# A nanobody against a carp toxin-like protein

The target is a snake toxin/toxin-like domain-containing protein from the common carp, Cyprinus carpio. The binder is a nanobody. All structures here are predictions, and each edit's effect comes from comparing modelled interfaces, not from measurement.

Target sequence: MGTLSNLLFLLLTVHSVNALKCYVCGSATTNQECNKSEQDCQAPLDTCMTTVGTLGGFTAISKTCSNSKLCTSAAAIASVDNNGNGVQVIIK

Starting nanobody: QVQLQESGGGLVQAGGSLRLSCAASGSISSDYALGWYRQAPGKQRELVAVIYRGKTYYADSVKGRFTISRDNAKNTVYLQMDSLRPEDTAVYYCNARSLVDIRKNYWGQGTQVTVSS

Numbering runs sequentially along each chain, without an antibody scheme. The nanobody's framework residue L47, CDR2 and CDR3 gather around the target's L55 and F58. In CDR3, L99 makes a backbone-to-backbone hydrogen bond with the target's G53, V100 lies across the target's A60, I61 and S62, and I102 reaches the target's I77, A78 and V87.

Each candidate edits the nanobody's current lead, which at first is this starting design.

## CDR3 beside the target's L55

The first candidate is R97→I, replacing an arginine that leans on the target's L55. After this edit, the binder is predicted to show a large loss in affinity. No reliable binding pose emerges. Arginine's long, flexible stem may reach where a short, branched isoleucine cannot, though one contact hardly explains so large a drop.

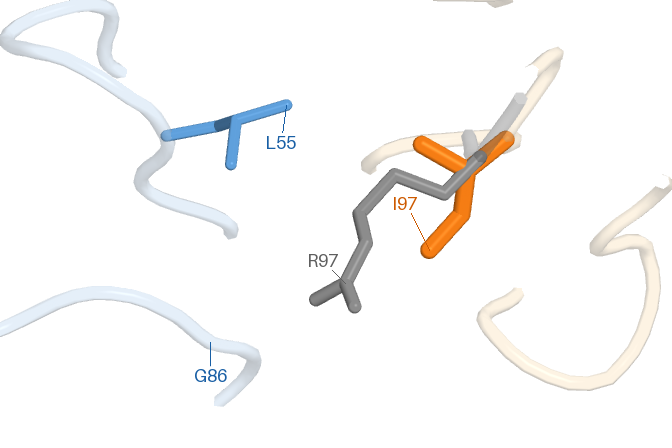
R97→I near the target's L55 and G86, with the old side chain gray, the new one orange and target residues blue. Each close-up shows one of several predicted models, with close polar atoms joined by dashes; the description keeps to bonds found in a majority of the models.

Next comes L99→W. Besides its backbone bond, the leucine nestles among the target's G53, L55, F58 and A60. When tryptophan is introduced, predicted binding declines sharply. The model cannot place the nanobody with confidence, probably because the double ring is too bulky for this spot.

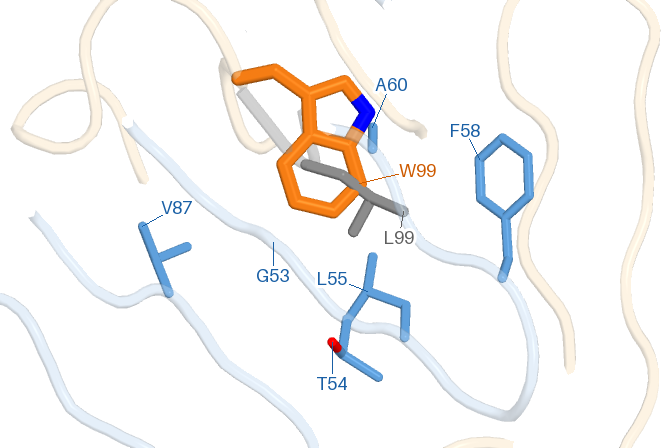
L99→W among the target's G53, L55, F58 and A60.

## CDR2 and the helix-facing side of CDR3

K55→R and R103→Y arrive together. The lysine rests on the target's F58, while the arginine only grazes the target's I77. In this variant, predicted recognition of the target improves, and it becomes the current lead. The new R55 keeps the lysine's contact, and Y103 settles against A74 and I77 of the target's helix. An aromatic ring plausibly suits that nonpolar surface, but the two edits cannot be credited separately.

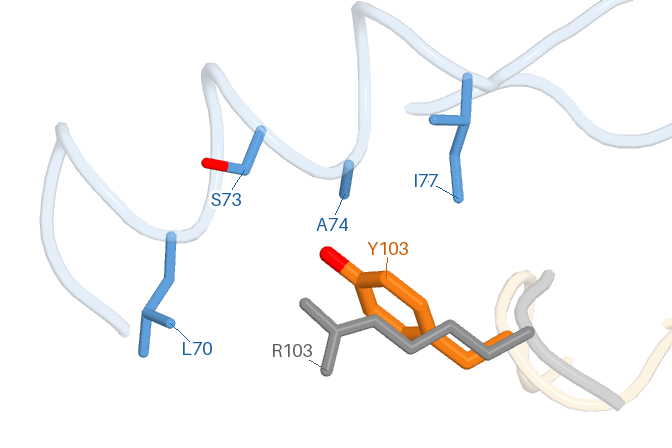
R103→Y beside the target's S73, A74 and I77.

The next candidate combines V50→T, L99→Y and I102→W. V50 touches the target's L55 and F58, L99 sits in its central spot, and I102 meets the target's A74, I77, A78 and V87. This variant is predicted to be a far weaker binder than the current lead. It has no dependable pose. Two larger rings and a new hydroxyl all enter nonpolar contacts, and any of them could be responsible.

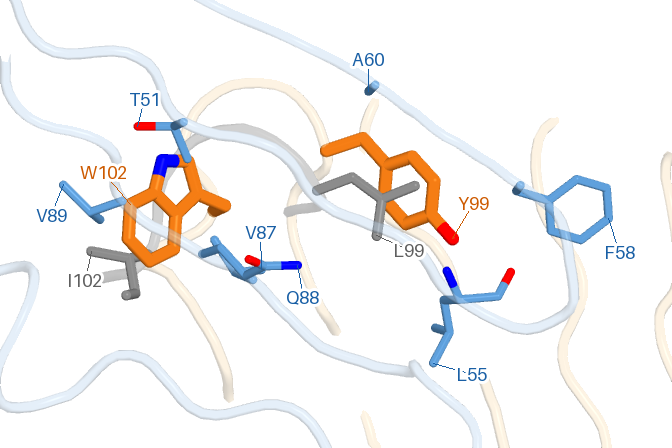
L99→Y and I102→W, laid onto the earlier design's pose, near the target's L55, F58, A60 and V87.

Another trio is Y52→W, I102→P and K104→F. Y52 lies against the target's F58, I102 spans the target's helix and V87, and K104 has no lasting contact. After these edits, the binder shows a predicted gain in affinity and takes over as the lead.

W52 now covers the target's A60 as well as F58. P102 keeps the target's A74, A78 and V87 but gives up I77, and F104 stays clear of the target. Elsewhere, the binder's R53 gains a hydrogen bond to the target's S27, while L99 loses touch with the target's F58. A broader ring and a loop stiffened by proline may both help, but neither is tested alone.

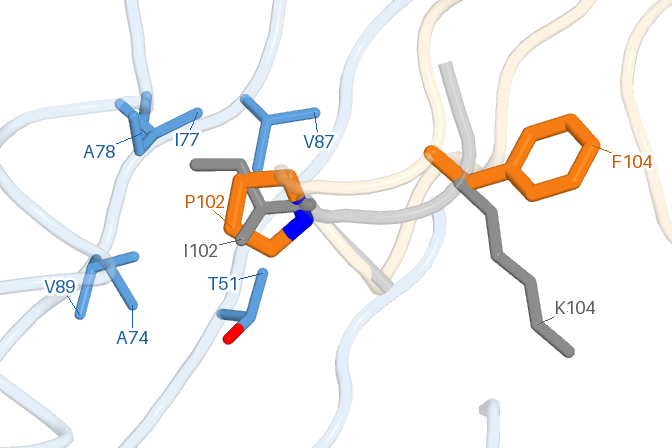
I102→P and K104→F, with the target's A74, I77, A78 and V87.

## CDR1 and the edges of the interface

A33→D is paired with Y103→K. The alanine just brushes the target's L55. The tyrosine rests on the target's A74 and I77 and, in this lead, hydrogen-bonds to the backbone of the target's S73 and A74. With both edits introduced, modelled binding falls steeply. No convincing pose remains. Each edit puts a charge beside nonpolar surface, where shedding water is likely to be costly.

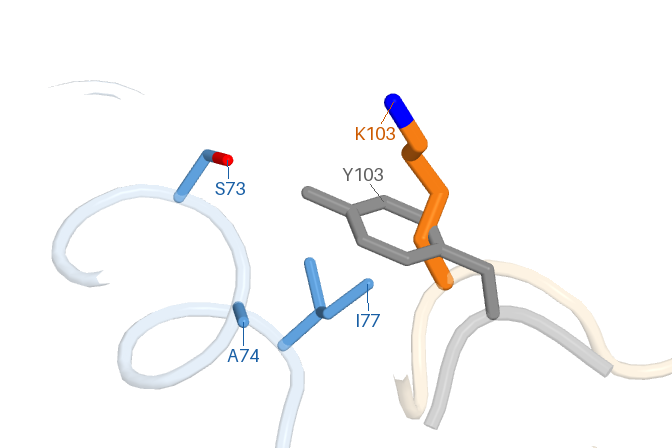
Y103→K next to the target's S73, A74 and I77.

D31→G removes a side chain that only skims the target's S27. In this variant, predicted recognition is about equal to that of the current lead, which stays in place. Glycine makes no persistent contact, and P102 picks up the target's I77. The aspartate appears to contribute little.

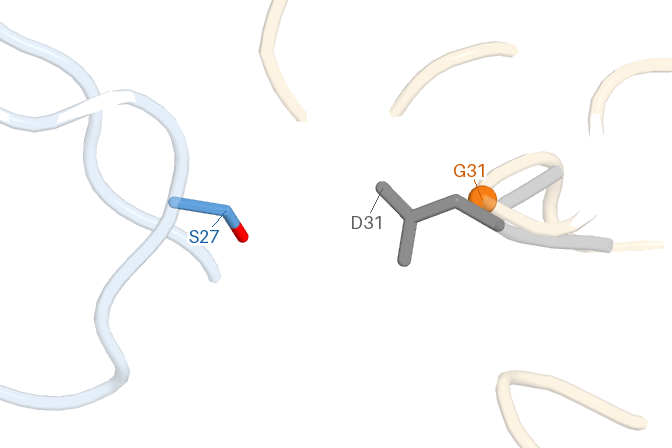
D31→G near the target's S27.

R53→K and P102→L alter two separate contacts: the arginine's hydrogen bond to the target's S27, and the proline's fit against the target's A74, A78 and V87. The variant is expected to be a weaker binder than the lead. Lysine fails to hold the hydrogen bond. Leucine keeps the proline's partners, but neighbouring Y103 no longer packs against the target's A74. The missing bond, a looser loop or both could account for the loss.

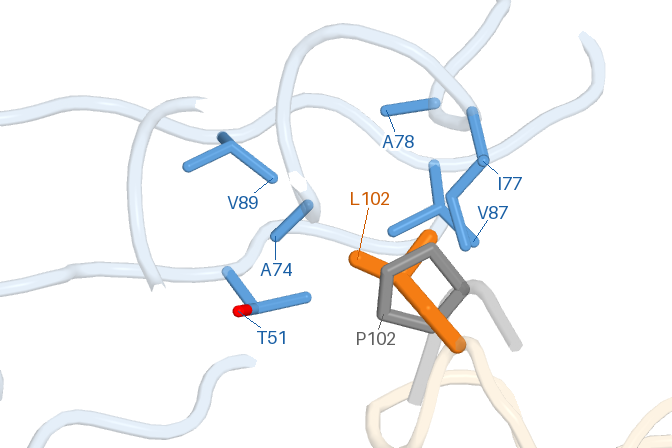
P102→L facing the target's A74, I77, A78 and V87.

A33→G trims the methyl group from a residue in faint contact with the target's L55. After this edit, the binder is predicted to gain affinity, and it becomes the new lead. Glycine's own contact is just as faint, but L99 regains the target's F58 and adds T59. The benefit therefore looks indirect, perhaps from extra room or flexibility that lets CDR3 settle.

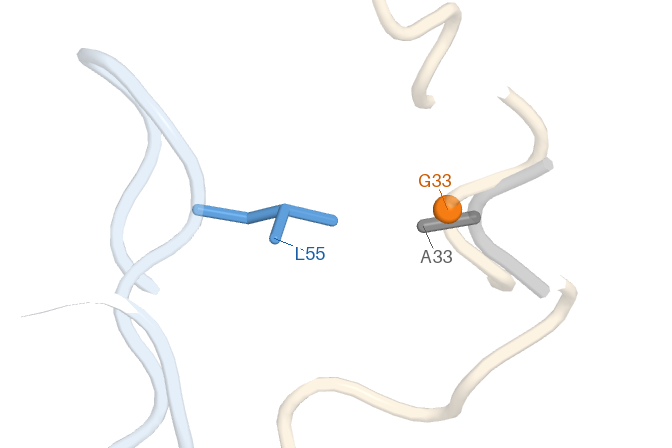
A33→G beside the target's L55.

## CDR2 and the target's loops

R53→D reverses the charge of a residue that now hydrogen-bonds to the target's S27, including its backbone. When it is introduced, predicted binding declines. Aspartate finds no steady partner. Since lysine also lost this contact, positive charge alone seems insufficient, and arginine's reach and multiple hydrogen-bond donors probably matter.

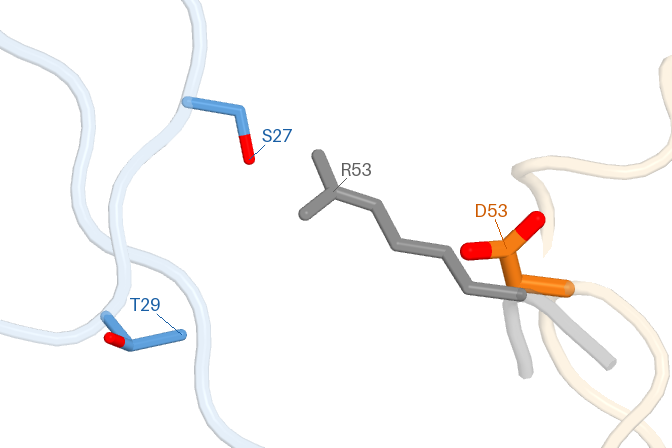
R53→D near the target's S27 and T29.

T56→F and Y57→I change adjacent residues. The threonine hardly meets the target's F58, while the tyrosine covers the target's G56 and F58. In this variant, modelled recognition is poorer than in the lead. F56 makes no lasting contact, and I57 touches the target's L55 and F58. The binder's L47 and V50 both lose the target's L55, and V50 loses F58 too. Small gains along the target's helix apparently do not offset this loosened hydrophobic cluster.

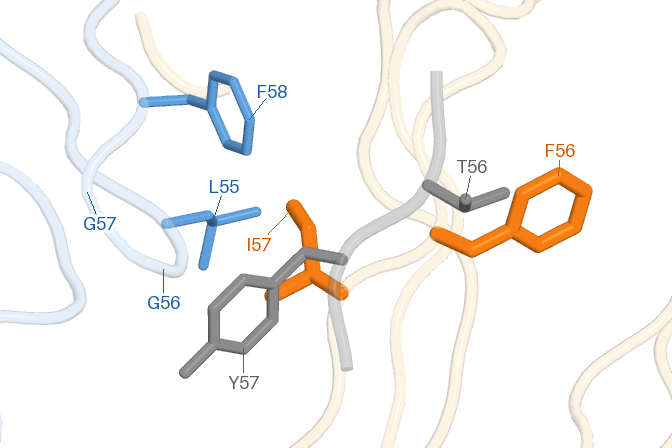
Y57→I and T56→F beside the target's L55, G56, G57 and F58.

## The cluster around the target's L55 and F58

V50→P, Y57→D and L99→F replace three residues that all touch the target's F58. V50 also meets the target's L55, Y57 its G56, and L99 its G53, L55, T59 and A60. The variant is predicted to bind more weakly than the lead.

P50 keeps the valine's contacts, D57 hydrogen-bonds to the backbone of the target's G57, and F99 keeps the leucine's contacts while adding the target's T54. However, R97 loses the target's L55, and V100 loses the target's A60 and I61. The larger ring may be nudging its CDR3 neighbours away, although the other edits could contribute.

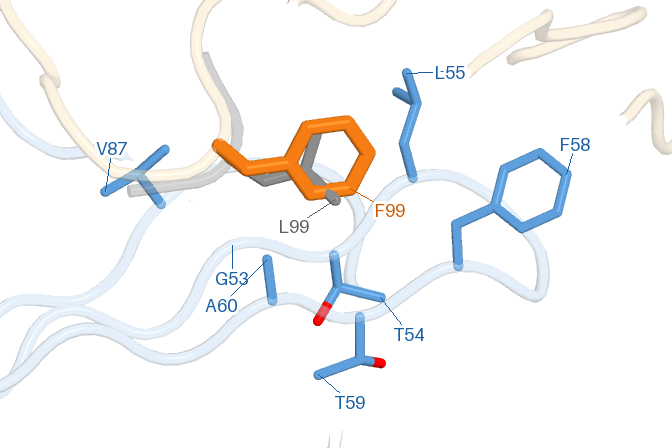
L99→F among the target's G53, T54, L55, F58, T59 and A60.

Y57→A and L99→N take away the ring over the target's G56 and F58 and the leucine between the target's L55 and F58. After these edits, the binder shows a large predicted loss in affinity. A57 still touches both of the tyrosine's partners. N99 keeps its backbone bond and adds hydrogen bonds to the backbone of the target's T54 and F58, but no longer packs against L55 or F58. L47 also loses the target's L55. New polar bonds seem a poor trade for hydrophobic packing here.

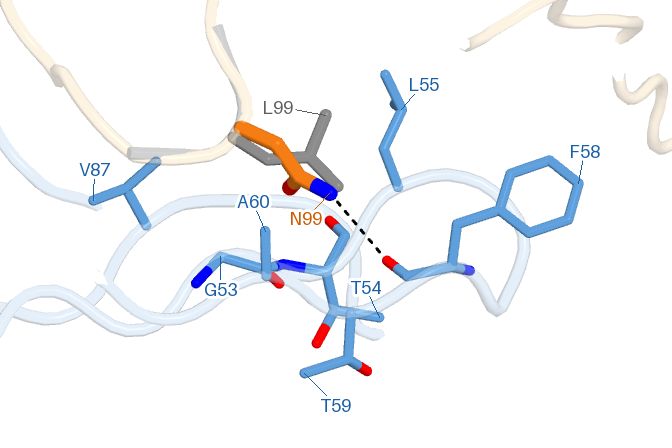
L99→N with the target's G53, T54, L55, F58 and A60.

V50→Y, Y57→N and Y103→F come next. V50 and Y57 share the target's F58 and touch its L55 and G56 respectively, while Y103 packs and hydrogen-bonds against the target's helix. With all three edits introduced, predicted binding drops sharply.

Y50 touches only the target's L55, N57 bonds to the backbone of the target's G56, and L47 loses its contact. F103 spreads across the target's L70, S73, A74 and I77 but lacks the hydroxyl for the helix hydrogen bonds. Both those bonds and the reduced cover on the target's F58 are plausible causes.

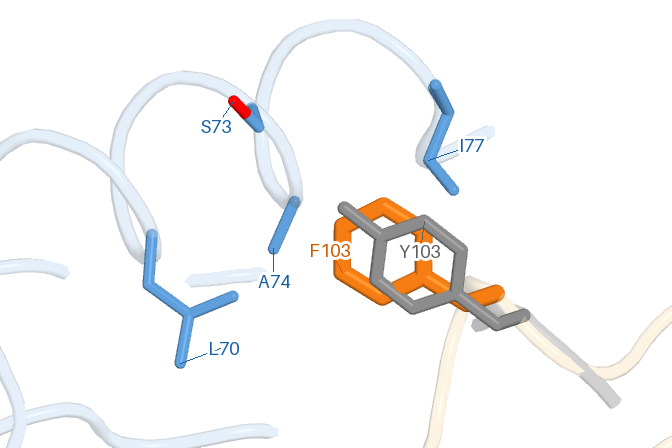
Y103→F against the target's L70, S73, A74 and I77.

## The middle of CDR3 and its surroundings

T56→S, S98→Y and L99→F combine two fringe positions with a central one. T56 grazes the target's F58, S98 grazes its V87, and L99 holds the stretch from its G53 to A60. In this variant, predicted recognition is far poorer than in the lead.

S56 changes little, and Y98 finds no stable contact. F99 keeps the target's L55, F58 and A60 but loses T59 and the backbone bond to G53. V100 gains the target's T51, while a hydrogen bond between the binder's Q44 and the target's N82 disappears. Phenylalanine kept the backbone bond in an earlier candidate, so two adjacent rings may be what displaces the loop.

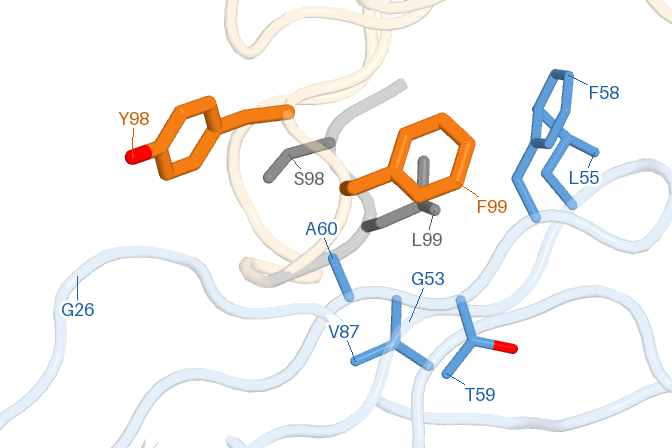
L99→F and S98→Y near the target's G53, L55, F58, A60 and V87.

V50→Y and P102→V replace the valine on the target's L55 and F58 and the proline on its A74, A78 and V87. This variant is computed to be a weaker binder than the lead. Y50 again misses the target's F58, and R97 loses the target's L55. V102 adds the target's I77, but Y103 loses its packing on the target's A74 and its bond to the S73 backbone. Leucine at 102 also came with a disturbed Y103, hinting that proline helps position the tyrosine.

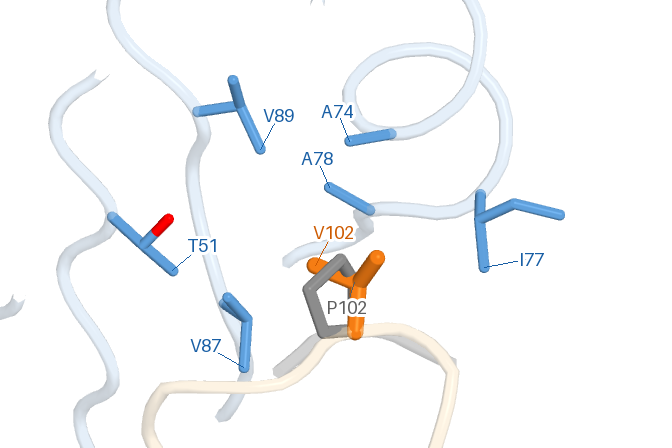
P102→V beside the target's A74, I77, A78 and V87.

## What this target wants

The best design overall carries A33→G, Y52→W, K55→R, I102→P, R103→Y and K104→F. It is predicted to bind far better than the starting nanobody, with a confidently modelled interface.

Final nanobody: QVQLQESGGGLVQAGGSLRLSCAASGSISSDYGLGWYRQAPGKQRELVAVIWRGRTYYADSVKGRFTISRDNAKNTVYLQMDSLRPEDTAVYYCNARSLVDPYFNYWGQGTQVTVSS

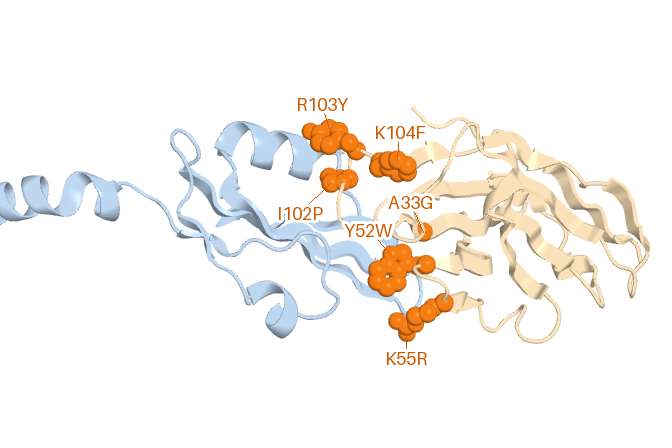
The whole final complex, with the target pale blue, the binder pale orange and side chains that differ from the start shown as orange spheres.

The predictions favor a close hydrophobic fit around the target's L55 and F58. On the binder, that means L47, a compact V50, aromatic W52 and Y57, and long side chains at R55 and R97, with tiny glycine nearby at 33. At the centre, they favor leucine at 99, its backbone bonded to the target's G53, and V100 lying along the adjoining target strand.

At the edges, they favor P102 and Y103 against the target's helix, with the tyrosine offering both a ring and a hydroxyl. They also favor R53 reaching the target's S27, while Q44 bonds to the target's N82. The preferences at 50, 52, 55, 57, 102 and 103 come from combined edits and are less certain, and F104 has no demonstrated role.

The predictions argue against aromatic or polar replacements at 99, isoleucine at 97, aspartate at 53 and charges beside the nonpolar patches. New hydrogen bonds or extra contacts do not appear to pay when they come at the cost of packing around the target's L55 and F58.